The target was the putative aliphatic sulfonates-binding protein.

Target sequence: MKRRQFLALSAAAAGLAGASSLALAREANRSLKEIRIGYQKTGVLVIARQQATLEKYFNDKGVQIKWIEFTSGPPMLEAMSVGSVDFGAVGDSPPVFAQAANANIVYVAGQRISNGQGILVPHDSTIQSVAGLKGKRVGFTKGSSAHNIVVQALEKAGLAYEDITPIYLTPPDAGPAFANGSIDAWAVWDPYFAIGEKKQNGRILINAHEVTKTNSFFIANKDFAREQPVILADVIRKLAEAAEWAEANRSSVATSLAGVTGVPLDIQTVAADRASFLIGPITDDIIETQQGVADRFHKLGLIPKPVAIRDIVWKPPQS

Starting minibinder sequence: MEKLKFKTHQEVTDFSFAFFRKLFKESKEGEFEEVGDLYMKYYPAMLYPSEENLKILEDFLNEVL

Co-folded model of the target and the binder:
């Protein structure tokens, strides 16, 4: 065998060994990496972050926790889809749109029912019911849980979506628009729901719980969930402990959220008193409710094709 | 100077999702709020098919690329 042929065969063998070593190094790097958590300025993740719940458990295991703040669910899910965020919390509507856009995500846990969402009107408004929204400018964040609440509220009132003028705004932009009368109603969640109610001369037209059962979700990057299922299960378990604490300590929750958000304590007290913090598995009832959200958005042309929620539900490892 | 042109809303929307996903992939954590705010500015145009929304997304992509 010529020396040049031997070197060529050795380079080819090294290339195959390099590919195998890269695959193993990628697996090892994930097991040694940080956990990147996307959160919004509400809910159990704020509490867990403030209390270092995950850090106390994971740091001794060589895993760092990195917290990444988002103002809304949709951009967090896009960052998650590309592996820049591993785990996070979001309302019901964003993951439907993300799934329809082929995002690399799975549902991993849920929270049912909060009184911290609804539709506001100005205190002096003549609008007395959802039926009175006909012909009105209704502000909300497109693709959010508030979007789903508006759609279902209109349906229950016998109105079509085209009976209102949707004004698509983020909560920071919608607050001023509500205060100055540029929108006639505002569908939003806490703490913005409480701010509109207590600081911007709003009154609650309807709470979300009068419209439908609602869920929020913990979502993970699909590859992270597949490759680190024990770590993900431990994250969920530790967050469930923080959630149980939050249920029992709502005044402390309000103080903590006021400190980290800059939202006044009186607002955070209202929000904390009506929040639901408990975390549970993705049950068949939750899947059915979420499927209803997806089917409704497809019927309205808000997603281009139907999606099956069950196709992206994570199955936790058996412990 | 070569401009992007799109025939359908779905085409420009698929490109826009890919653009923002790449932007999030390449961004550092300190940049995610700014990228997220930019995403939410164009997110409504990505969800609703129309000639106006096609033009909004096309003009944006040509401005930043």
């Amino acid at each position: 065998m010529k020396r040049r042929q031997f070197l060529a065969l050795s380079a080819a063998a090294a290339g195959l060994a390099g590919a195998s070593s890269l695959a193993l190094a990628r697996e090892a790097n994930r097991s040694l990496k940080e956990i990147r958590i996307g959160y919004q300025k509400t809910g159990v993740l704020v509490i867990a972050r403030q209390q270092a719940t995950l850090e106390k458990y994971f740091n001794d295991k060589g895993v760092q926790i990195k917290w990444i703040e988002f103002t809304s669910g949709p951009p967090m899910l896009e960052a998650m889809s590309v592996g820049s965020v591993d785990f996070g919390a979001v309302g019901d509507s964003p993951p439907v749109f993300a799934q329809a856009a082929n995002a690399n995500i799975v549902y991993v846990a849920g929270q049912r029912i909060s009184n911290g969402q609804g539709i506001l009107v100005p205190h002096d408004s003549t609008i007395q019911s959802v039926a009175g929204l006909k012909g009105k400018r209704v502000g909300f964040t497109k693709g959010s849980s508030a979007h789903n609440i508006v759609v279902q509220a209109l349906e229950k009132a016998g109105l079509a979506y085209e009976d209102i003028t949707p004004i698509y705004l983020t909560p920071p932009d919608a607050g001023p628009a509500f205060a100055n009368g540029s929108i006639d109603a505002w569908a939003v969640w806490d703490p913005y729901f409480a701010i509109g109610e207590k600081k911007q001369n709003g009154r609650i037209l309807i709470n979300a719980h009068e419209v439908t059962k609602t869920n929020s979700f913990f979502i993970a990057n699909k590859d992270f969930a597949r490759e680190q299922p024990v770590i993900l299960a431990d994250v969920i378990r530790k967050l469930a402990e923080a959630a149980e604490w939050a249920e029992a300590n709502r005044s402390s929750v309000a103080t903590s959220l006021a400190g980290v958000t800059g939202v006044p304590l009186d607002i955070q007290t209202v929000a904390a008193d009506r929040a639901s913090f408990l975390i549970g598995p993705i049950t068949d009832d939750i899947i059915e409710t979420q499927q209803g959200v997806a089917d409704r958005f497809h019927k309205l042309g808000l997603i281009p094709k139907p999606v099956a929620i069950r196709d992206i539900v994570w199955k936790p490892p058996q412990s | 100077m070569e401009k992007l042109k799109f025939k359908t809303h779905q085409e420009v929307t698929d490109f826009s999702f890919a653009f923002f996903r790449k932007l999030f992939k390449e961004s550092k954590e300190g940049e995610f709020e700014e990228v997220g705010d930019l995403y939410m500015k164009y997110y409504p145009a990505m969800l609703y098919p129309s000639e106006e929304n096609l033009k909004i997304l096309e003009d944006f992509l040509n401005e930043v690329l």

All structures and outcomes described here were computed, and none was confirmed by experiment.

## Candidate 1: Y48E

The mutation Y48E made the modelled interaction much stronger than in the starting design. Tyr48, in a binder loop, had only grazed target Lys142 and Leu302, whereas Glu48 formed a salt bridge with Lys142. Elsewhere, binder Phe32 gained a contact with target Ala79. The gain probably came from replacing a loosely engaged ring with a carboxylate that complemented the positive charge of the lysine. This candidate became the current lead.

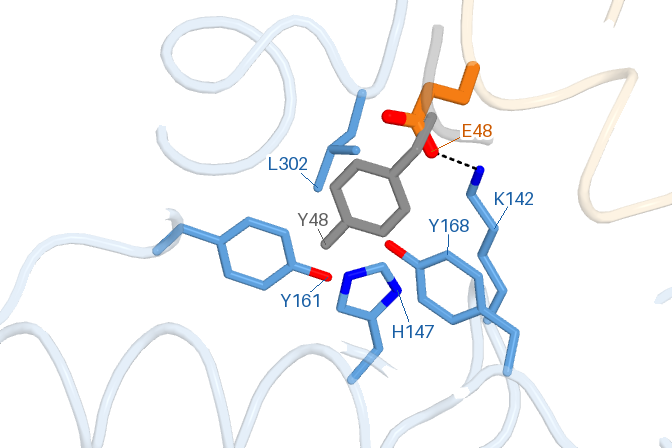
The Y48E site is shown with the old side chain in gray, the new one in orange, and target Lys142, His147, Tyr161, Tyr168 and Leu302 in blue. Each close-up shows one of several predicted models, with close polar atoms joined by dashes; only those that persist from model to model count as bonds in the text.

## Candidate 2: E48W

With E48W, predicted binding was weaker than for the current lead. The tryptophan lay against target Lys142 and Leu302, but the salt bridge was gone, as was the backbone hydrogen bond from binder Pro44 to Lys142. Both aromatic residues tried at this loop position had fallen short of glutamate, suggesting that charge pairing was worth more here than a broad ring surface. Glu48 was retained.

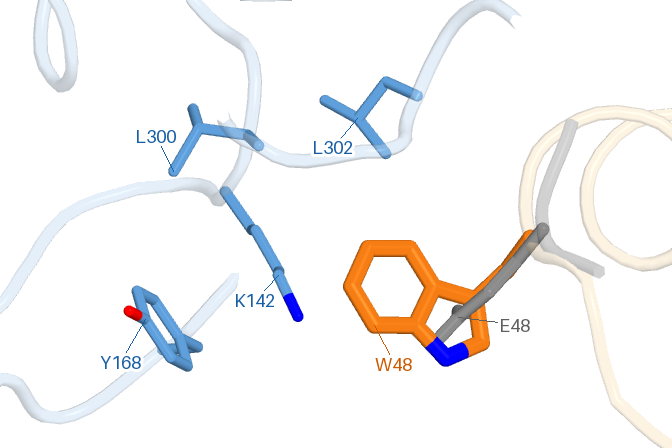
E48W is shown beside target Lys142, Tyr168, Leu300 and Leu302.

## Candidate 3: Q10F and K22L

Together, Q10F and K22L left computed binding essentially unchanged. Both positions lay in binder helix 1. Gln10 had rested against target Pro304, while Phe10 found no lasting partner. Lys22 had touched Ala12 and Ala13 near the target's N-terminus, and Leu22 kept only Ala12.

Binder Tyr39 gained a hydrogen bond to target Glu78, but binder Lys25 lost its hydrogen bond to the backbone of target Val82, and binder Phe32 parted from target Ala79. These changes may have offset one another, or each may have mattered little. Neither mutation was carried forward.

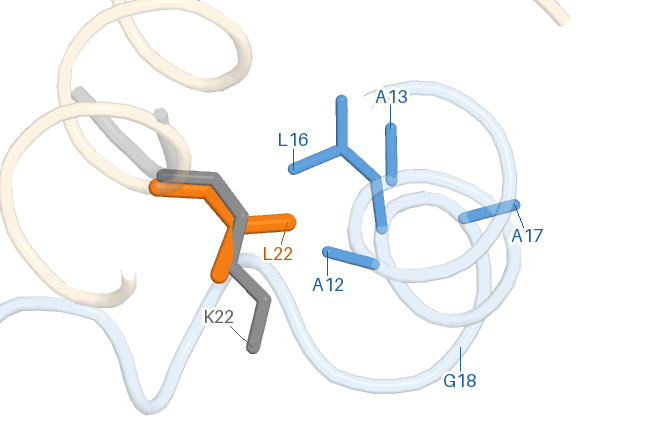
K22L is shown with target Ala12, Ala13, Leu16, Ala17 and Gly18.

## Candidate 4: L47A

The modelled interface deteriorated sharply with L47A. Leu47, in binder helix 2, had contacted both Phe97 and Lys142 of the target, and alanine reached only Lys142. Binder Gln10 also lost target Pro304, and binder Pro44 lost its backbone hydrogen bond to Lys142. New contacts from binder Tyr43 to Lys142 and from Pro44 to target Tyr168 did not compensate. A methyl group was probably too short to cover the hydrophobic ring of Phe97 as leucine had. The current lead kept Leu47.

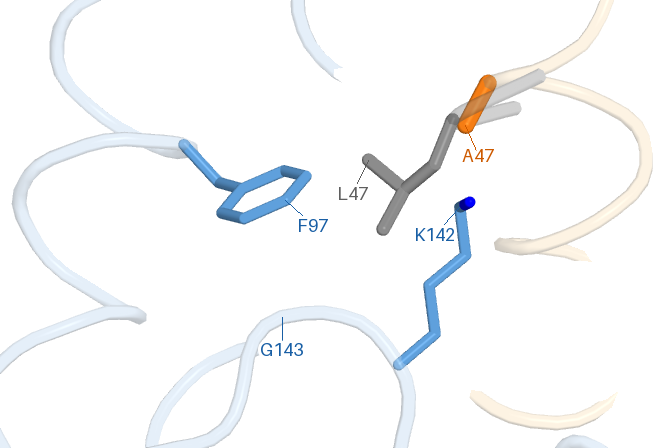
L47A is shown next to target Phe97, Lys142 and Gly143.

## Candidate 5: P44D and V64I

For the pair P44D and V64I, predicted binding stayed about the same. In binder helix 2, Asp44 touched target Lys142 without the backbone hydrogen bond that Pro44 had made, and binder Leu47 lost its contact with that lysine. In helix 3, Ile64 lay against target Phe6 just as Val64 had, as might be expected of a conservative exchange.

Unless the mutations masked each other, the hydrogen bond from position 44 was dispensable. This suggested that the setbacks in candidates 2 and 4 owed more to the lost salt bridge and the lost Phe97 contact, respectively. The pair was not adopted.

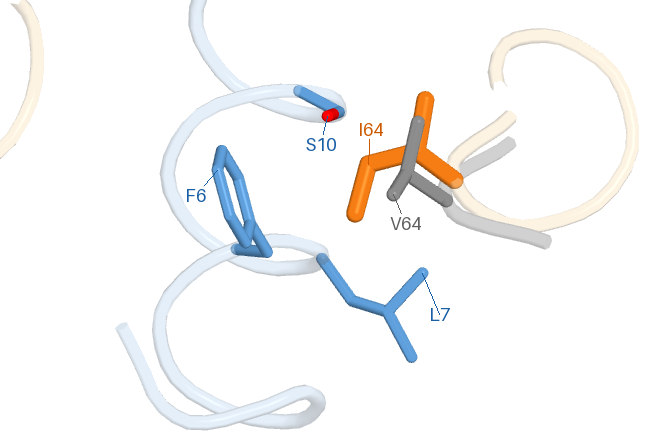
V64I is shown with target Phe6, Leu7 and Ser10.

## Candidate 6: Y43E

Computed binding went down steeply with Y43E. Tyr43, in binder helix 2, had sat against target Pro74, but the variant could not be placed reliably on the target, so its contacts were unknown. Aromatic rings pair well with the nonpolar ring of proline. Glutamate would have removed that pairing and brought in a charge that is costly to bury, which could explain the decline. Tyr43 stayed in place.

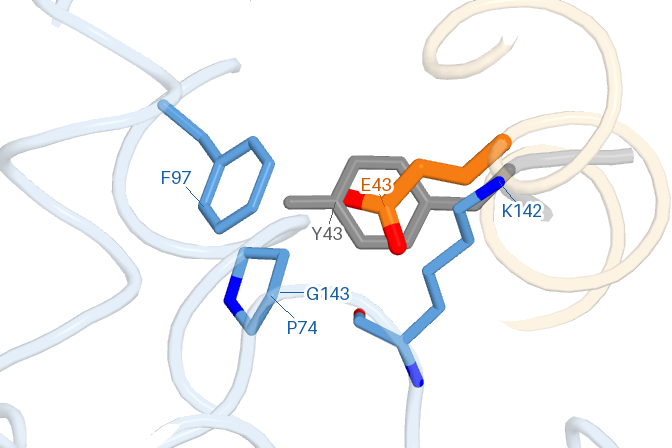
The Y43E site is shown with target Pro74, Phe97, Lys142 and Gly143.

## Candidate 7: F19V and R21E

Combining F19V with R21E made the modelled interaction far weaker, and no dependable arrangement of the complex emerged. In helix 1 of the current lead, Phe19 touched target Ala13. Binder Arg21 formed a salt bridge with target Glu78, lay against Val82 and donated a hydrogen bond to the backbone of Ala101.

Reversing that charge would have abolished the polar interactions and set one carboxylate near another. This was a plausible cause, although its effect could not be separated from that of F19V. Both mutations were discarded.

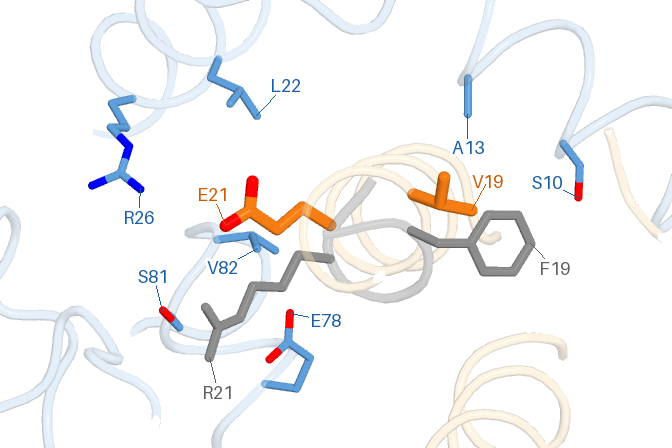
R21E and F19V are shown with target residues including Ala13, Glu78, Ser81 and Val82.

## Candidate 8: G36F

G36F caused a large drop in predicted binding. Gly36, in binder helix 2, had made only glancing contact with target Pro75, and the position of the mutant binder on the target was uncertain. The lack of a side chain probably let the helix approach the target closely, leaving no room for a phenyl ring. On that reading, sparse contact did not signal a cavity waiting to be filled. Gly36 was kept.

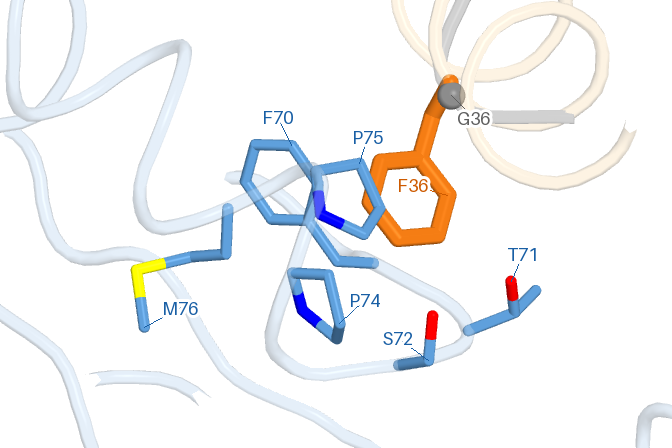
The G36F variant is overlaid on the earlier design's pose, near target Phe70, Thr71, Ser72, Pro74, Pro75 and Met76.

## Candidate 9: D37Q

The modelled interface deteriorated with D37Q. Asp37, in binder helix 2, had just brushed target Thr71, and Gln37 made no persistent contact with the target. The shorter carboxylate may have been better placed near the threonine hydroxyl, but so faint a contact did not clearly explain the result. The current lead retained Asp37.

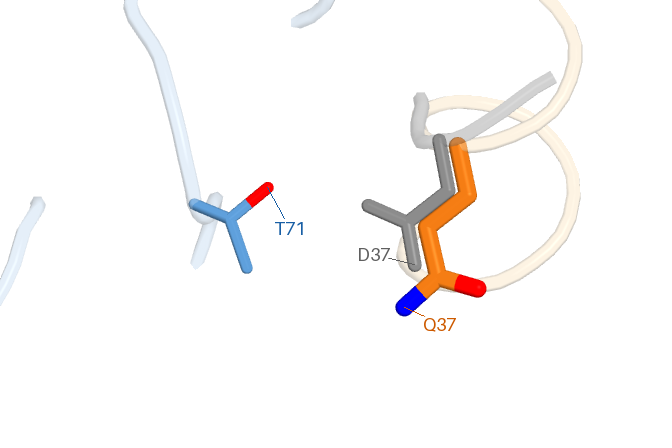
D37Q is shown alongside target Thr71.

## Candidate 10: K25F and L47Q

When K25F and L47Q were introduced together, predicted binding was much weaker, and the complex had no well-defined geometry. Lys25, in binder helix 1, had contacted target Val82 and hydrogen-bonded to its backbone, a bond that a phenylalanine side chain cannot make. In helix 2, glutamine put a polar amide where Leu47 had met target Phe97 and Lys142. The result agreed with the preference for leucine seen in candidate 4, but neither mutation could be blamed alone. Neither was kept.

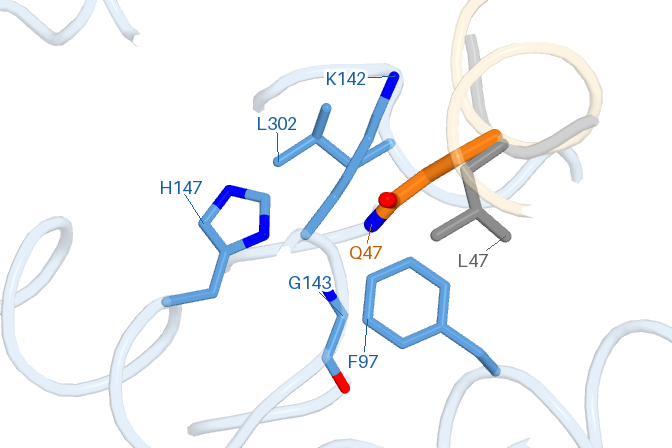
L47Q is shown with the variant superimposed on the earlier design's pose, near target Phe97, Lys142, Gly143, His147 and Leu302.

## Candidate 11: F17I

The modelled interface improved with F17I. Phe17, in binder helix 1, had lain against target Glu78 and Ala101, whereas Ile17 contacted target Phe97. Binder Tyr43 now reached Phe97 as well, binder Arg21 settled against Glu78, and binder Asp37 formed a hydrogen bond with target Thr71.

The smaller, branched side chain appeared to find a better hydrophobic partner while allowing both helices to sit more snugly. This candidate became the current lead, carrying Y48E and F17I.

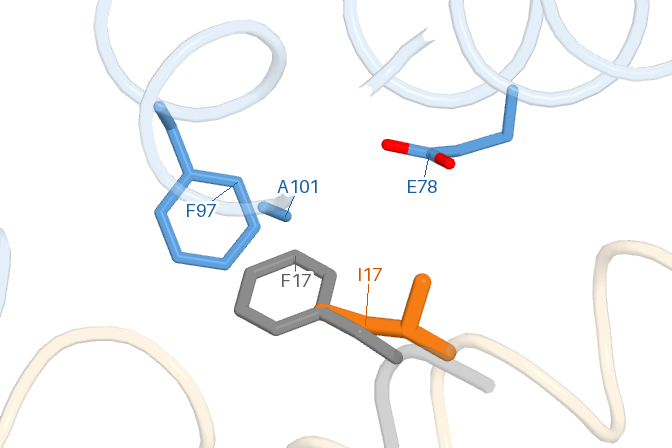
F17I is shown with target Glu78, Phe97 and Ala101.

## Candidate 12: E33V and V35I

With E33V and V35I, both in binder helix 2, computed binding went up. Glu33 had touched target Thr71 but lay close to the like charge of target Glu69. The neutral Val33 rested against Glu69 instead. Position 35 had no stable contact with the target as either valine or isoleucine. Binder Phe24 and Glu29 gained contacts with target Phe70 and Ile68, respectively, while binder Phe32 lost target Ala79.

Relief of charge repulsion was the simplest interpretation, although an indirect contribution from Ile35 could not be excluded. Both mutations were incorporated into the current lead.

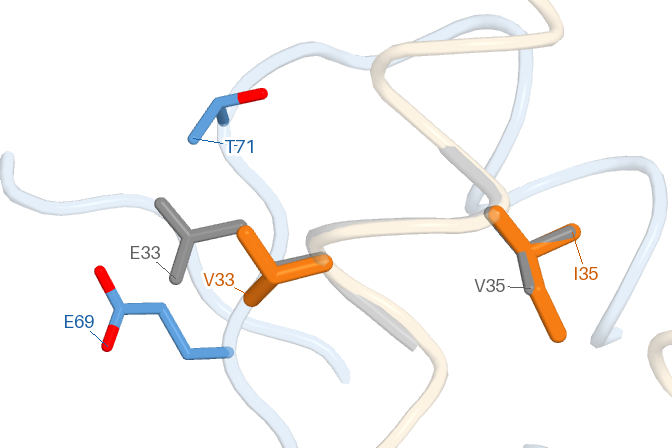
E33V and V35I are shown with target Glu69 and Thr71.

## Candidate 13: F32I

F32I weakened the modelled interaction. Phe32, in binder helix 2, had spanned target Ile68, Phe70 and Ser84, and isoleucine no longer reached Ser84. Nearby, binder Phe24, Glu29 and Val33 lost their respective contacts with target Phe70, Ile68 and Glu69. A new contact between binder Glu34 and target Met1 did not make up the difference. The larger ring probably filled this patch more completely and helped to position its neighbours. Phe32 was retained.

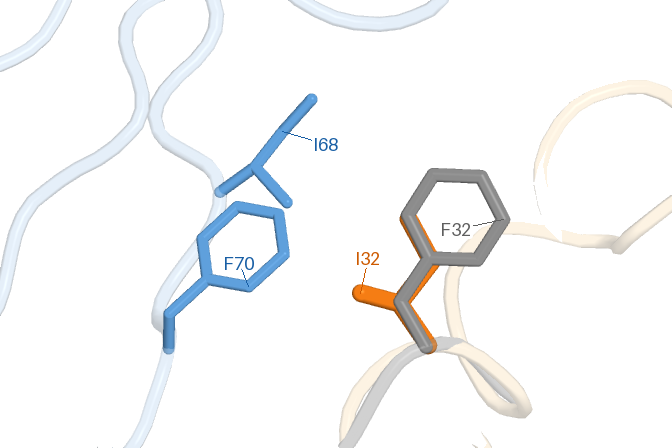
F32I is shown beside target Ile68 and Phe70, with the old binder overlaid on the new pose.

## Candidate 14: I17W

Predicted binding was weaker after I17W. Trp17 touched target Ala101 in place of Phe97, partly repeating the behaviour of the original phenylalanine. Binder Phe24, Met40 and Tyr43 also lost contact with target Phe70, Ser72 and Phe97, respectively. Isoleucine had thus outperformed both aromatic residues at this helix 1 position, consistent with a bulky ring hindering close approach elsewhere. Ile17 remained.

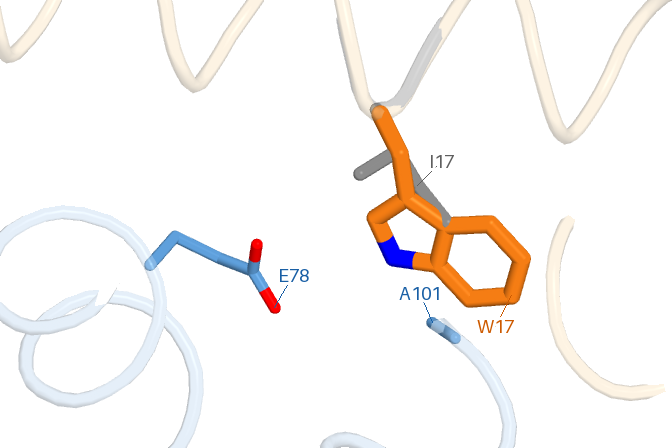
I17W is shown near target Glu78 and Ala101, with the old binder superimposed on the new pose.

## Candidate 15: E29Q

E29Q made no appreciable difference to computed binding. Glu29, in binder helix 2, had contacted target Lys66 and Ile68 and formed a salt bridge with Lys66, but it also lay near the negatively charged target Glu34. Gln29 kept only the Ile68 contact. Neutralizing the side chain removed an attraction and a repulsion together, and these may have roughly cancelled. The mutation was not carried forward.

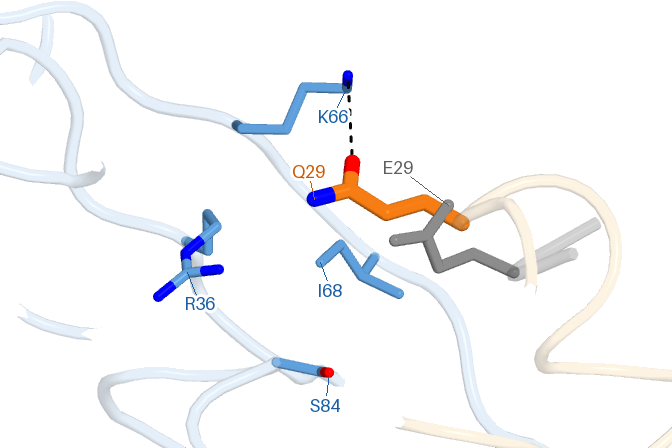
E29Q is shown with target Arg36, Lys66, Ile68 and Ser84.

## Final design

Candidate 12 ranked best overall. It carried F17I, E33V, V35I and Y48E, and its predicted binding was much stronger than that of the starting design.

Final minibinder sequence: MEKLKFKTHQEVTDFSIAFFRKLFKESKEGEFVEIGDLYMKYYPAMLEPSEENLKILEDFLNEVL

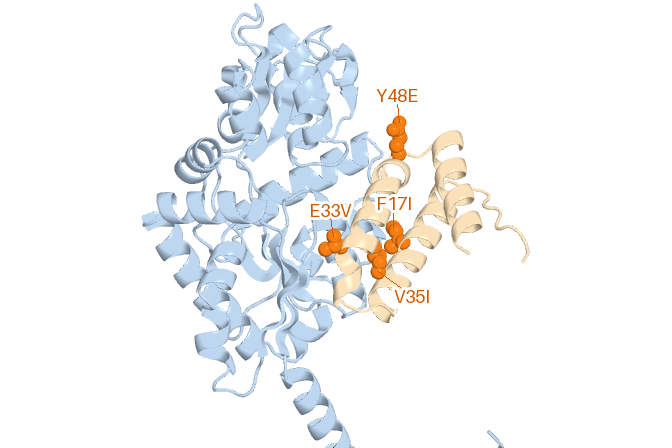
The whole final complex is shown with the target in pale blue, the binder in pale orange, and the side chains that differ from the start as orange spheres.

## What the predictions favored

The predictions favored well-fitted hydrophobic contacts along binder helix 2: an aromatic ring at position 32 against target Ile68 and Phe70, tyrosine at 43 against target Pro74 and Phe97, and leucine at 47 against Phe97. On helix 1, position 17 did best with a branched aliphatic side chain that also reached Phe97. Binder Phe24, Tyr39 and Met40 covered the surface around target Pro75 but were never varied.

Among polar features, the predictions favored glutamate at binder position 48, opposite target Lys142, and aspartate at 37, near target Thr71. Arginine at 21, facing target Glu78, and a neutral residue at 33, beside target Glu69, also appeared preferable, although that evidence came from paired mutations. Position 29, near target residues of both charges, accepted glutamate or glutamine.

The changes to avoid, by these predictions, were aromatic residues at binder positions 17 and 48, bulk at Gly36, smaller side chains at 32 and 47, and a negative charge at 43 or, probably, at 21 and 33.